# Mutating a nanobody against a C. elegans PH domain-containing protein

The target was a PH domain-containing protein from Caenorhabditis elegans.

Target sequence: MLTFEFNNKESRFADLGEARDWLEKLEEEIALIMGMQEHCSRPTLTPKESAKNKAVVNYSAATLATLQRKKSEFEIFLKNAEDTLATVSSP

Starting nanobody, numbered sequentially rather than by an antibody scheme: EVQLVESGGGLVQTGDSLRLSCAASGSTSRIFSMAWFRQAPGKQRELVARVIFSGITDYADFAKVRFTISRDTAKQTVYLQMSSLRPEDTAVYYCAVLTSGGTYWGQGTQVTVSS

Computed backbone of the complex, before any changes:
């Protein structure tokens, strides 16, 4: 049985369906963080609230950048895995 | 309002291992990431490692080989396994979390590595 390993064995997938499901969940997490950043970028009533929201945006920016970089790497991984499977399964 | 409790720091010798723990408690929203930072005397605080969605990890270059971050989502706890410690790893290690309710930092735990 073929298995697919991503990022030094941080993730193992039994098939490409599992890998694609994982990517979908990653995209959902990215969307949630982006929604939080948008919420925290809105005007606030007090400078204290504004500073708190800016700290959230700043910290979450690093998390988002990491997720977006990993998404790009995972897309390359999926393409390579699809290509490998196509060569094994060619009629 | 999330409270972070760090533990596991201490004085060790070069080549030793240590495991740091950070438990998140209190009224919690969704946690997006948990991370370890460190600050050595006279230096700026720097990322050591973070763990995100489904165990995606991100390590500083100095940490990639010798340190491992892990997460127990049931306990809302993050760990930093540090191996082959060197004197230059001496620092205060801080836990940080990003939640839907904001960012939170621990008070830090001292790690001192002697020759």
């Amino acid at each position: 049985m073929l298995t697919f390993e991503f990022n030094n064995k941080e993730s193992r997938f039994a098939d490409l369906g599992e890998a694609r499901d994982w990517l979908e969940k990653l995209e959902e997490e990215i969307a949630l963080i982006m929604g939080m950043q948008e919420h925290c970028s809105r005007p606030t009533l007090t400078p204290k609230e504004s500073a708190k929201n800016k700290a959230v945006v700043n910290y979450s920016a690093a998390t988002l950048a990491t997720l977006q970089r990993k998404k790009s790497e995972f897309e390359i991984f999926l393409k390579n895995a699809e290509d490998t499977l196509a060569t094994v399964s060619s009629p | 309002e999330v409270q972070l409790v760090e533990s596991g720091g201490g004085l060790v010798q070069t080549g030793d291992s240590l495991r740091l723990s950070c438990a998140a408690s209190g009224s919690t929203s969704r946690i997006f990431s948990m991370a370890w930072f460190r600050q050595a005397p006279g230096k700026q605080r720097e990322l050591v490692a973070r763990v995100i969605f489904s165990g995606i990890t991100d390590y500083a270059d100095f940490a990639k080989v010798r340190f491992t971050i892990s997460r127990d989502t049931a306990k809302q706890t993050v760990y930093l396994q540090m191996s082959s410690l060197r004197p230059e790893d001496t620092a205060v290690y801080y836990c940080a979390v990003l939640t839907s309710g904001g960012t939170y930092w621990g008070q830090g735990t001292q790690v001192t590595v002697s020759s």

All structures and effects on binding were computed, and none was checked by experiment.

## Trial 1

G55->D/D58->E was predicted to strengthen binding and became the baseline. In the binder's CDR2, D55 only grazed target E10, as the glycine had. E58 kept the hydrogen bond to target T66 but lost the packing there and the salt bridge to R69, while binder R50 drew back from target A62. These contacts did not explain the gain.

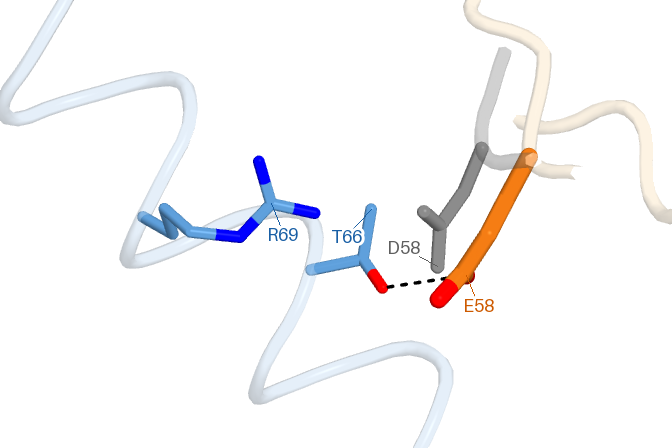
D58->E beside target T66 and R69, with the old side chain gray, the new one orange and target residues blue. Only one of the repeated predictions is pictured each time, with dashes for its possible hydrogen bonds; the text counts only contacts that most of the models share.

## Trial 2

With F53->W/T99->S/G102->S, the modelled interface deteriorated sharply. F53 in CDR2 had rested against target W22, K25, L26 and E29. The tryptophan kept W22 and L26, reached F6, K70 and F74, and hydrogen-bonded to S11, but the nanobody shifted and CDR1 lost its packing against target L32 and M36. Neither CDR3 serine held a contact. The larger ring may have gained its partners at CDR1's expense.

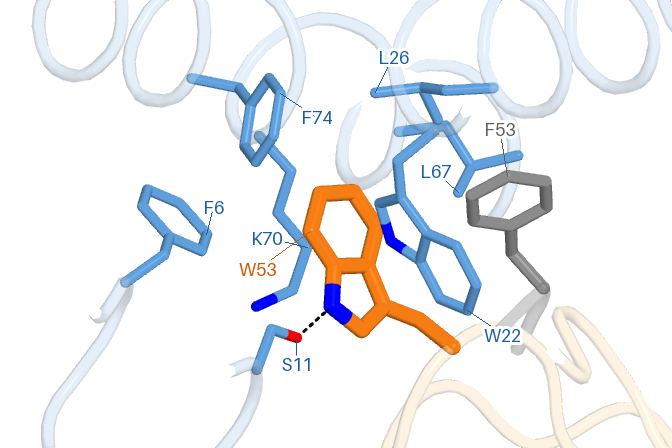
F53->W among target F6, S11, W22, L26, K70 and F74.

## Trial 3

The F53->Y/A96->W variant was expected to be a much weaker binder. It could not be placed reliably, leaving only the old contacts to reason from. A96 in CDR3 had sat against target Y59, where a tryptophan might not fit, and the tyrosine added a hydroxyl to a ring that had lain against target W22 and L26.

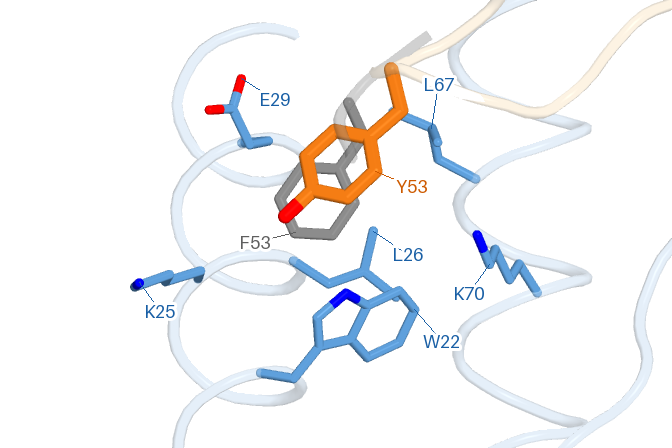
F53->Y with target W22, K25, L26 and E29.

## Trial 4

R30->F/R50->N/S54->F/G101->E was predicted to weaken binding greatly, and no dependable pose emerged. Phenylalanine could replace neither the salt bridge from R30 in CDR1 to target E29 nor a serine hydroxyl at binder position 54, which had hydrogen-bonded to target W22. Binder R50 and G101 had been only marginally involved.

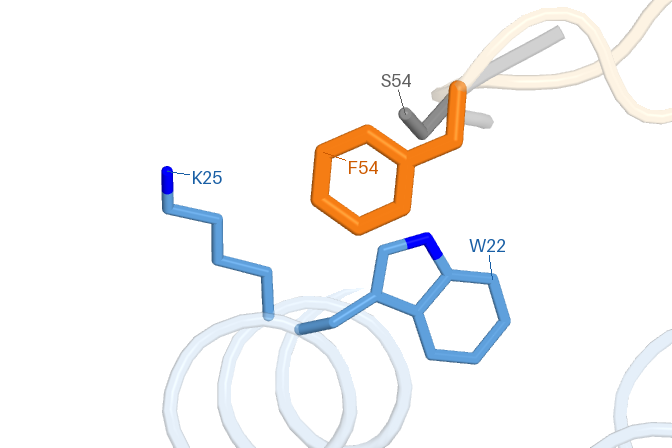
S54->F next to target W22 and K25.

## Trial 5

T57->R/E58->N made the modelled interface deteriorate. In CDR2, R57 turned a glancing contact with target E10 into a salt bridge, while the shorter, neutral N58 lost the hydrogen bond to target T66. The new ion pair apparently did not make up for what the two mutations cost.

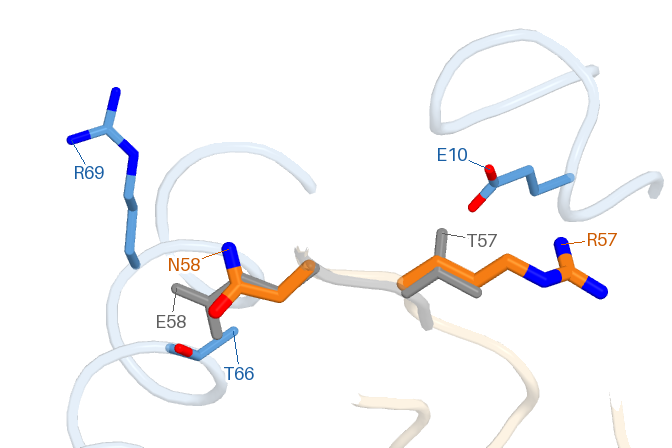
T57->R and E58->N with target E10, T66 and R69.

## Trial 6

F32->Y/S33->Y/F53->W was expected to give a far weaker binder, and its placement was uncertain. F32 in CDR1 had lain along target E29, L32, I33 and M36, a largely hydrophobic helical surface, while binder S33 had skimmed target Y59 and T63. Enlarging both along with binder F53 may have crowded the interface.

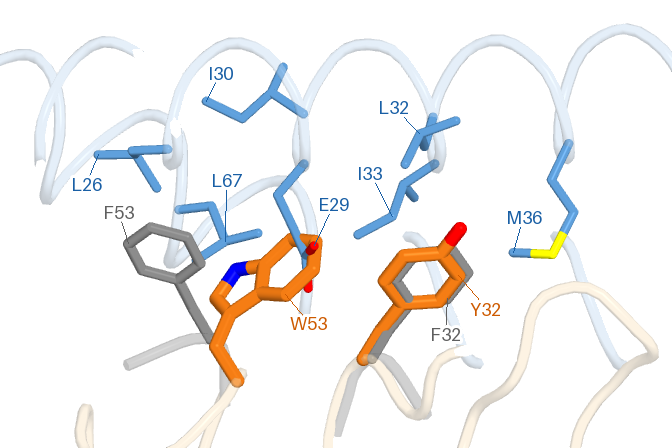
F53->W and F32->Y, overlaid on the baseline pose, with target L26, E29, L32, I33 and M36.

## Trial 7

For F32->R/D55->E/A96->G, binding was predicted to weaken substantially, with no trustworthy pose. Arginine put a charge where the binder's ring had covered target L32, I33 and M36, and glycine removed the methyl group that had met target Y59. Either seemed a likelier cause than lengthening binder D55, which had hardly reached target E10.

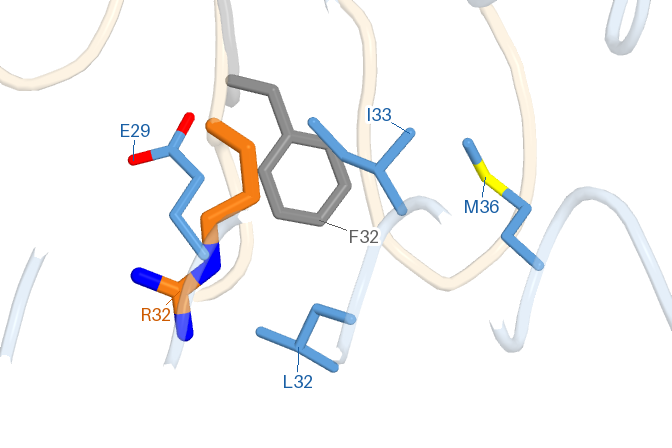
F32->R beside target E29, L32, I33 and M36.

## Trial 8

With F53->L/L98->E/T103->L, the modelled interface improved, and all three mutations joined the baseline. Binder L53 kept target E29 and exchanged W22, K25 and L26 for L67. Its CDR2 neighbours S54 and I56 also left target W22, as I56 gained target F6 and the backbone of binder T57 hydrogen-bonded to target N7. Binder F32 stopped packing against target E29.

In CDR3, E98 gave up target M36 but still lay along Y59, S60 and T63, now hydrogen-bonding to T63. Binder L103 kept target Y59 and lost V56. The smaller residue at 53 may have let CDR2 settle differently, and glutamate plausibly suited the hydroxyl-rich patch, but their contributions could not be separated.

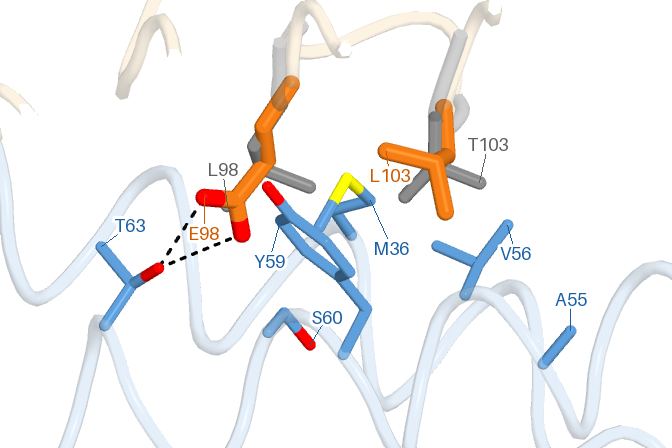
L98->E and T103->L with target M36, V56, Y59, S60 and T63.

## Trial 9

The A35->L/I56->N variant was expected to bind far more weakly, and its orientation was unresolved. Binder I56 had nestled among target F6, N7, T66 and K70, where a polar amide would probably pack poorly. The leucine added bulk in CDR1 where alanine had just brushed target Y59.

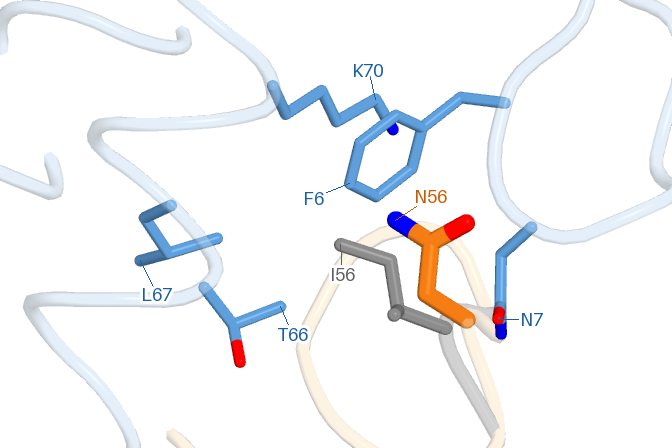
I56->N, superposed on the baseline pose, with target F6, N7, T66 and K70.

## Trial 10

I56->L/G102->A was predicted to weaken binding severely. Binder L56 retained target F6 and K70 but lost N7 and T66, suggesting that isoleucine's branching mattered as well as its hydrophobicity. In CDR3, A102 lost the glycine's faint contacts with target M36 and V56, and it may also have restricted the loop.

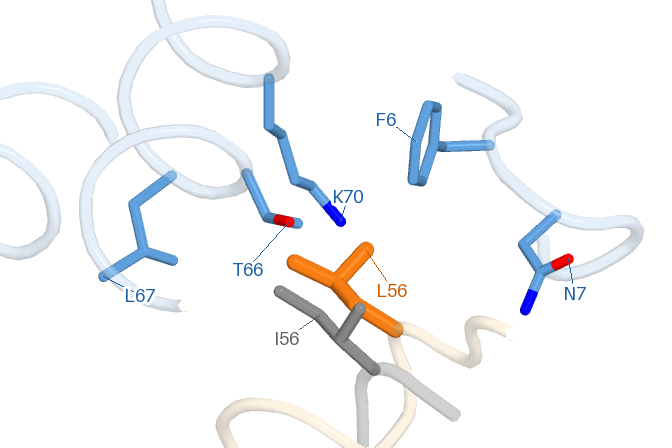
I56->L among target F6, N7, T66, L67 and K70.

## Trial 11

After S33->N/I52->P/E58->Q/T99->S, the modelled interface deteriorated badly, leaving no reliable pose. Binder I52 had covered target T63, T66 and L67, and proline could have both reduced that packing and distorted CDR2. Glutamine removed the charge from binder E58, a hydrogen-bond partner of target T66. The other two positions had made only light contact.

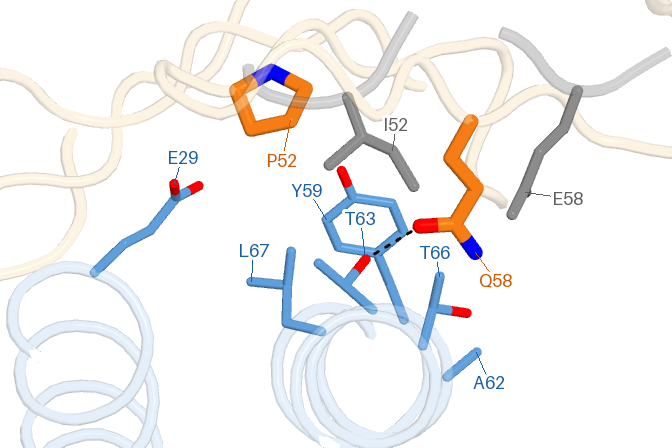
I52->P and E58->Q near target A62, T63, T66 and L67.

## Trial 12

L53->Y/L103->R was expected to produce a much weaker binder, and no convincing arrangement was found. Binder L53 had fitted against target E29 and L67, and L103 against target Y59. A larger ring at the first site or a charge at the second may have spoiled that fit.

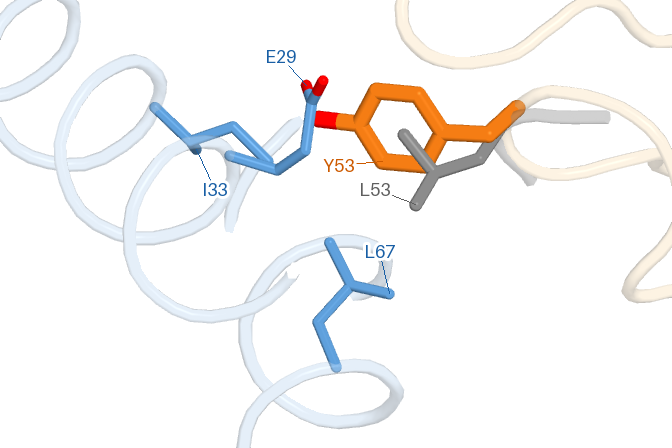
L53->Y, laid onto the baseline pose, with target E29, I33 and L67.

## Trial 13

S33->Q/I56->A/E98->F/L103->F was predicted to weaken binding drastically, and the pose was uncertain. Alanine removed most of the CDR2 side chain that had reached target F6 and K70. In CDR3, F98 could not offer the glutamate's hydrogen bond to target T63, and two new rings may have crowded target Y59.

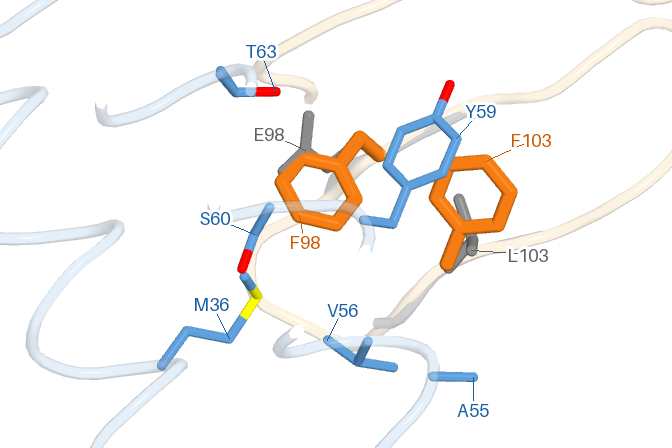
E98->F and L103->F, overlaid on the baseline pose, with target V56, Y59, S60 and T63.

## Trial 14

With R30->Q/F32->K/R50->Y/S100->A, the modelled interface deteriorated greatly and the nanobody could not be positioned with confidence. CDR1 lost both the charge that had paired with target E29 and the ring that had covered target L32 and I33. These seemed the likelier causes, since binder R50 and S100 had only skirted the target.

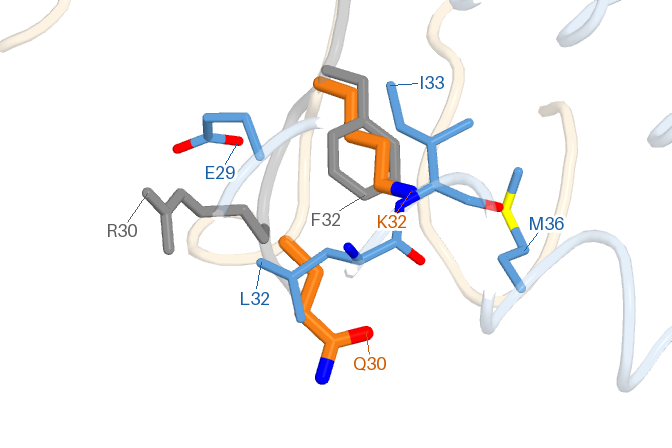
F32->K and R30->Q, superposed on the baseline pose, with target E29, L32, I33 and M36.

## Trial 15

The F32->L/I56->T/E58->R variant was expected to be a far weaker binder and had no well-defined pose. Leucine offered less surface to target L32 and I33, and threonine less to target F6. Arginine reversed the charge of the binder residue bonded to target T66, possibly inviting repulsion from nearby target R69.

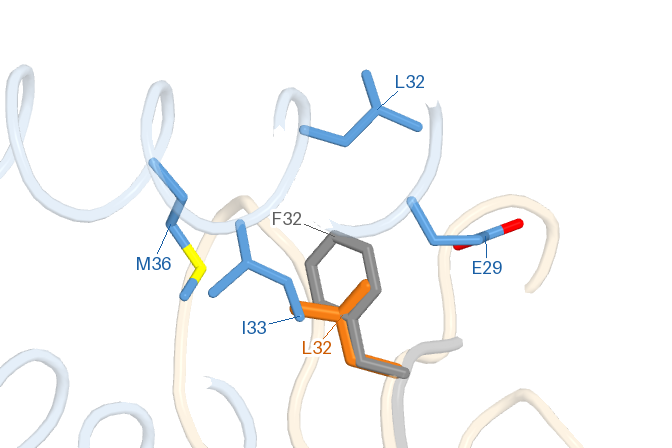
F32->L, laid onto the baseline pose, beside target E29, L32, I33 and M36.

## Trial 16

For S33->E/L53->R/A96->D/S100->F, binding was predicted to weaken sharply, and no credible pose resulted. Three charges entered binder positions that had been near target Y59, T63 and L67, where burying them might be costly. F100 added a ring in CDR3 where serine had grazed target M36, with unknown effect.

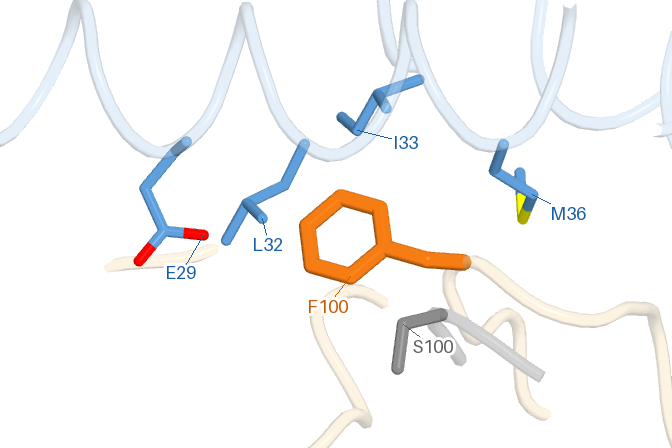
S100->F, overlaid on the baseline pose, with target E29, L32, I33 and M36.

## Trial 17

S33->R/R50->G/D55->N/L103->V caused a large deterioration of the modelled interface. Binder R33 came to lie on target Y59, while V103 traded that tyrosine for target V56. In CDR2, G50 and N55 lost their predecessors' light contacts. The nanobody moved and its E98 no longer packed against target T63, perhaps to make room for the arginine.

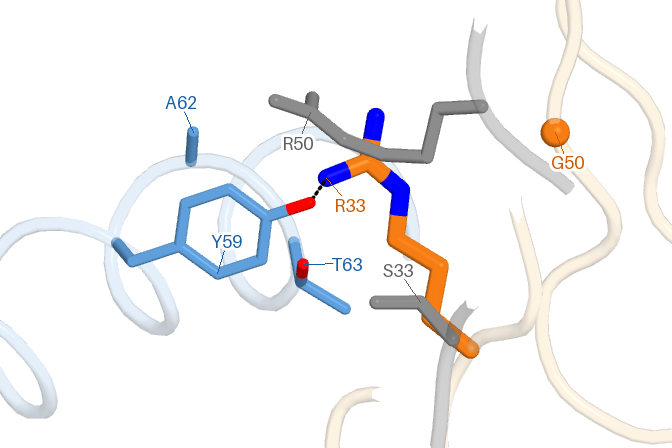
S33->R and R50->G with target Y59, A62 and T63.

## Trial 18

M34->E/S54->R/T57->E/S100->L was predicted to strengthen binding, and the mutations were kept. Binder position 34 still made no lasting contact, R54 just reached target K9, and E57 preserved the backbone hydrogen bond to target N7. L100 brushed target L32 as well as M36. Binder E58 gained packing against target T66, while R30 lost it against target L32. Such small changes did not clearly account for the gain.

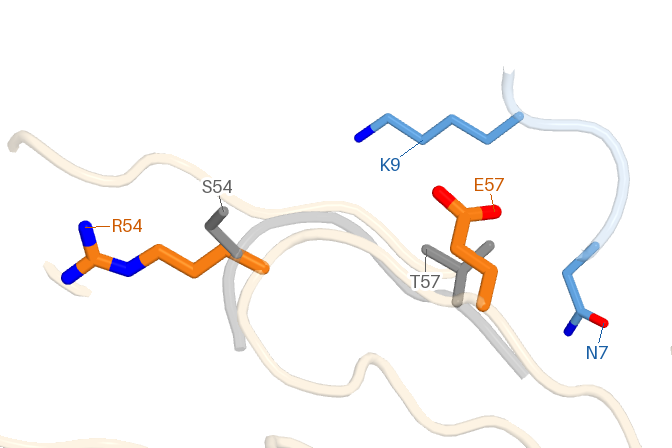
T57->E and S54->R with target N7 and K9.

## The final design and what the target favored

The best design came from trial 18 and carried the mutations of trials 1, 8 and 18. It was expected to be a much stronger binder than the starting nanobody, and its interface was modelled with confidence.

Final sequence: EVQLVESGGGLVQTGDSLRLSCAASGSTSRIFSEAWFRQAPGKQRELVARVILRDIEEYADFAKVRFTISRDTAKQTVYLQMSSLRPEDTAVYYCAVETLGGLYWGQGTQVTVSS

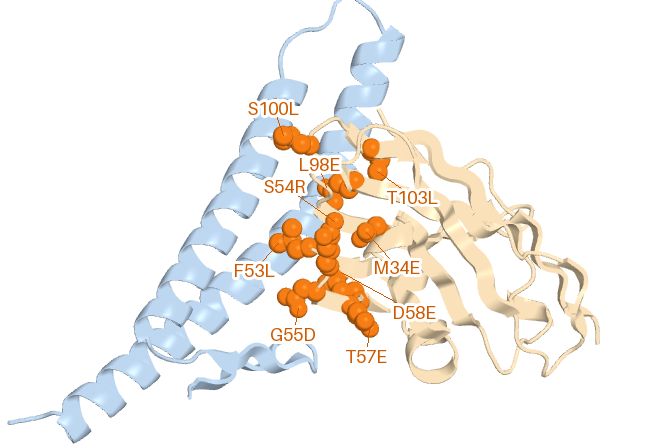
The whole final complex, with the target pale blue, the binder pale orange and side chains that differ from the start as orange spheres.

Because mutations always came in groups, the preferences at single positions are inferences. In CDR2, the predictions favored aliphatic side chains: I52 against target T63, T66 and L67, L53 against target E29 and L67, and I56 against target F6, N7, T66 and K70. Beside these they favored acids. In the final model, binder D55 formed salt bridges with target K9 and K70, and E58 paired with target R69 while hydrogen-bonding to T66. Binder position 57 held target N7 through its backbone.

In CDR1, the predictions favored a positive R30 opposite target E29 and an aromatic F32 on target L32, I33 and M36. Target Y59 was best enclosed by the binder's framework F37 and W105 and its CDR3 residues A96, E98 and L103, with E98 also hydrogen-bonding to target T63.

The predictions disfavored every variant that replaced binder R30, F32, S33, R50, I52, I56 or A96, even when the change was as mild as I56->L. They also argued against tyrosine, tryptophan or arginine at binder position 53, and against giving up the acid at 58.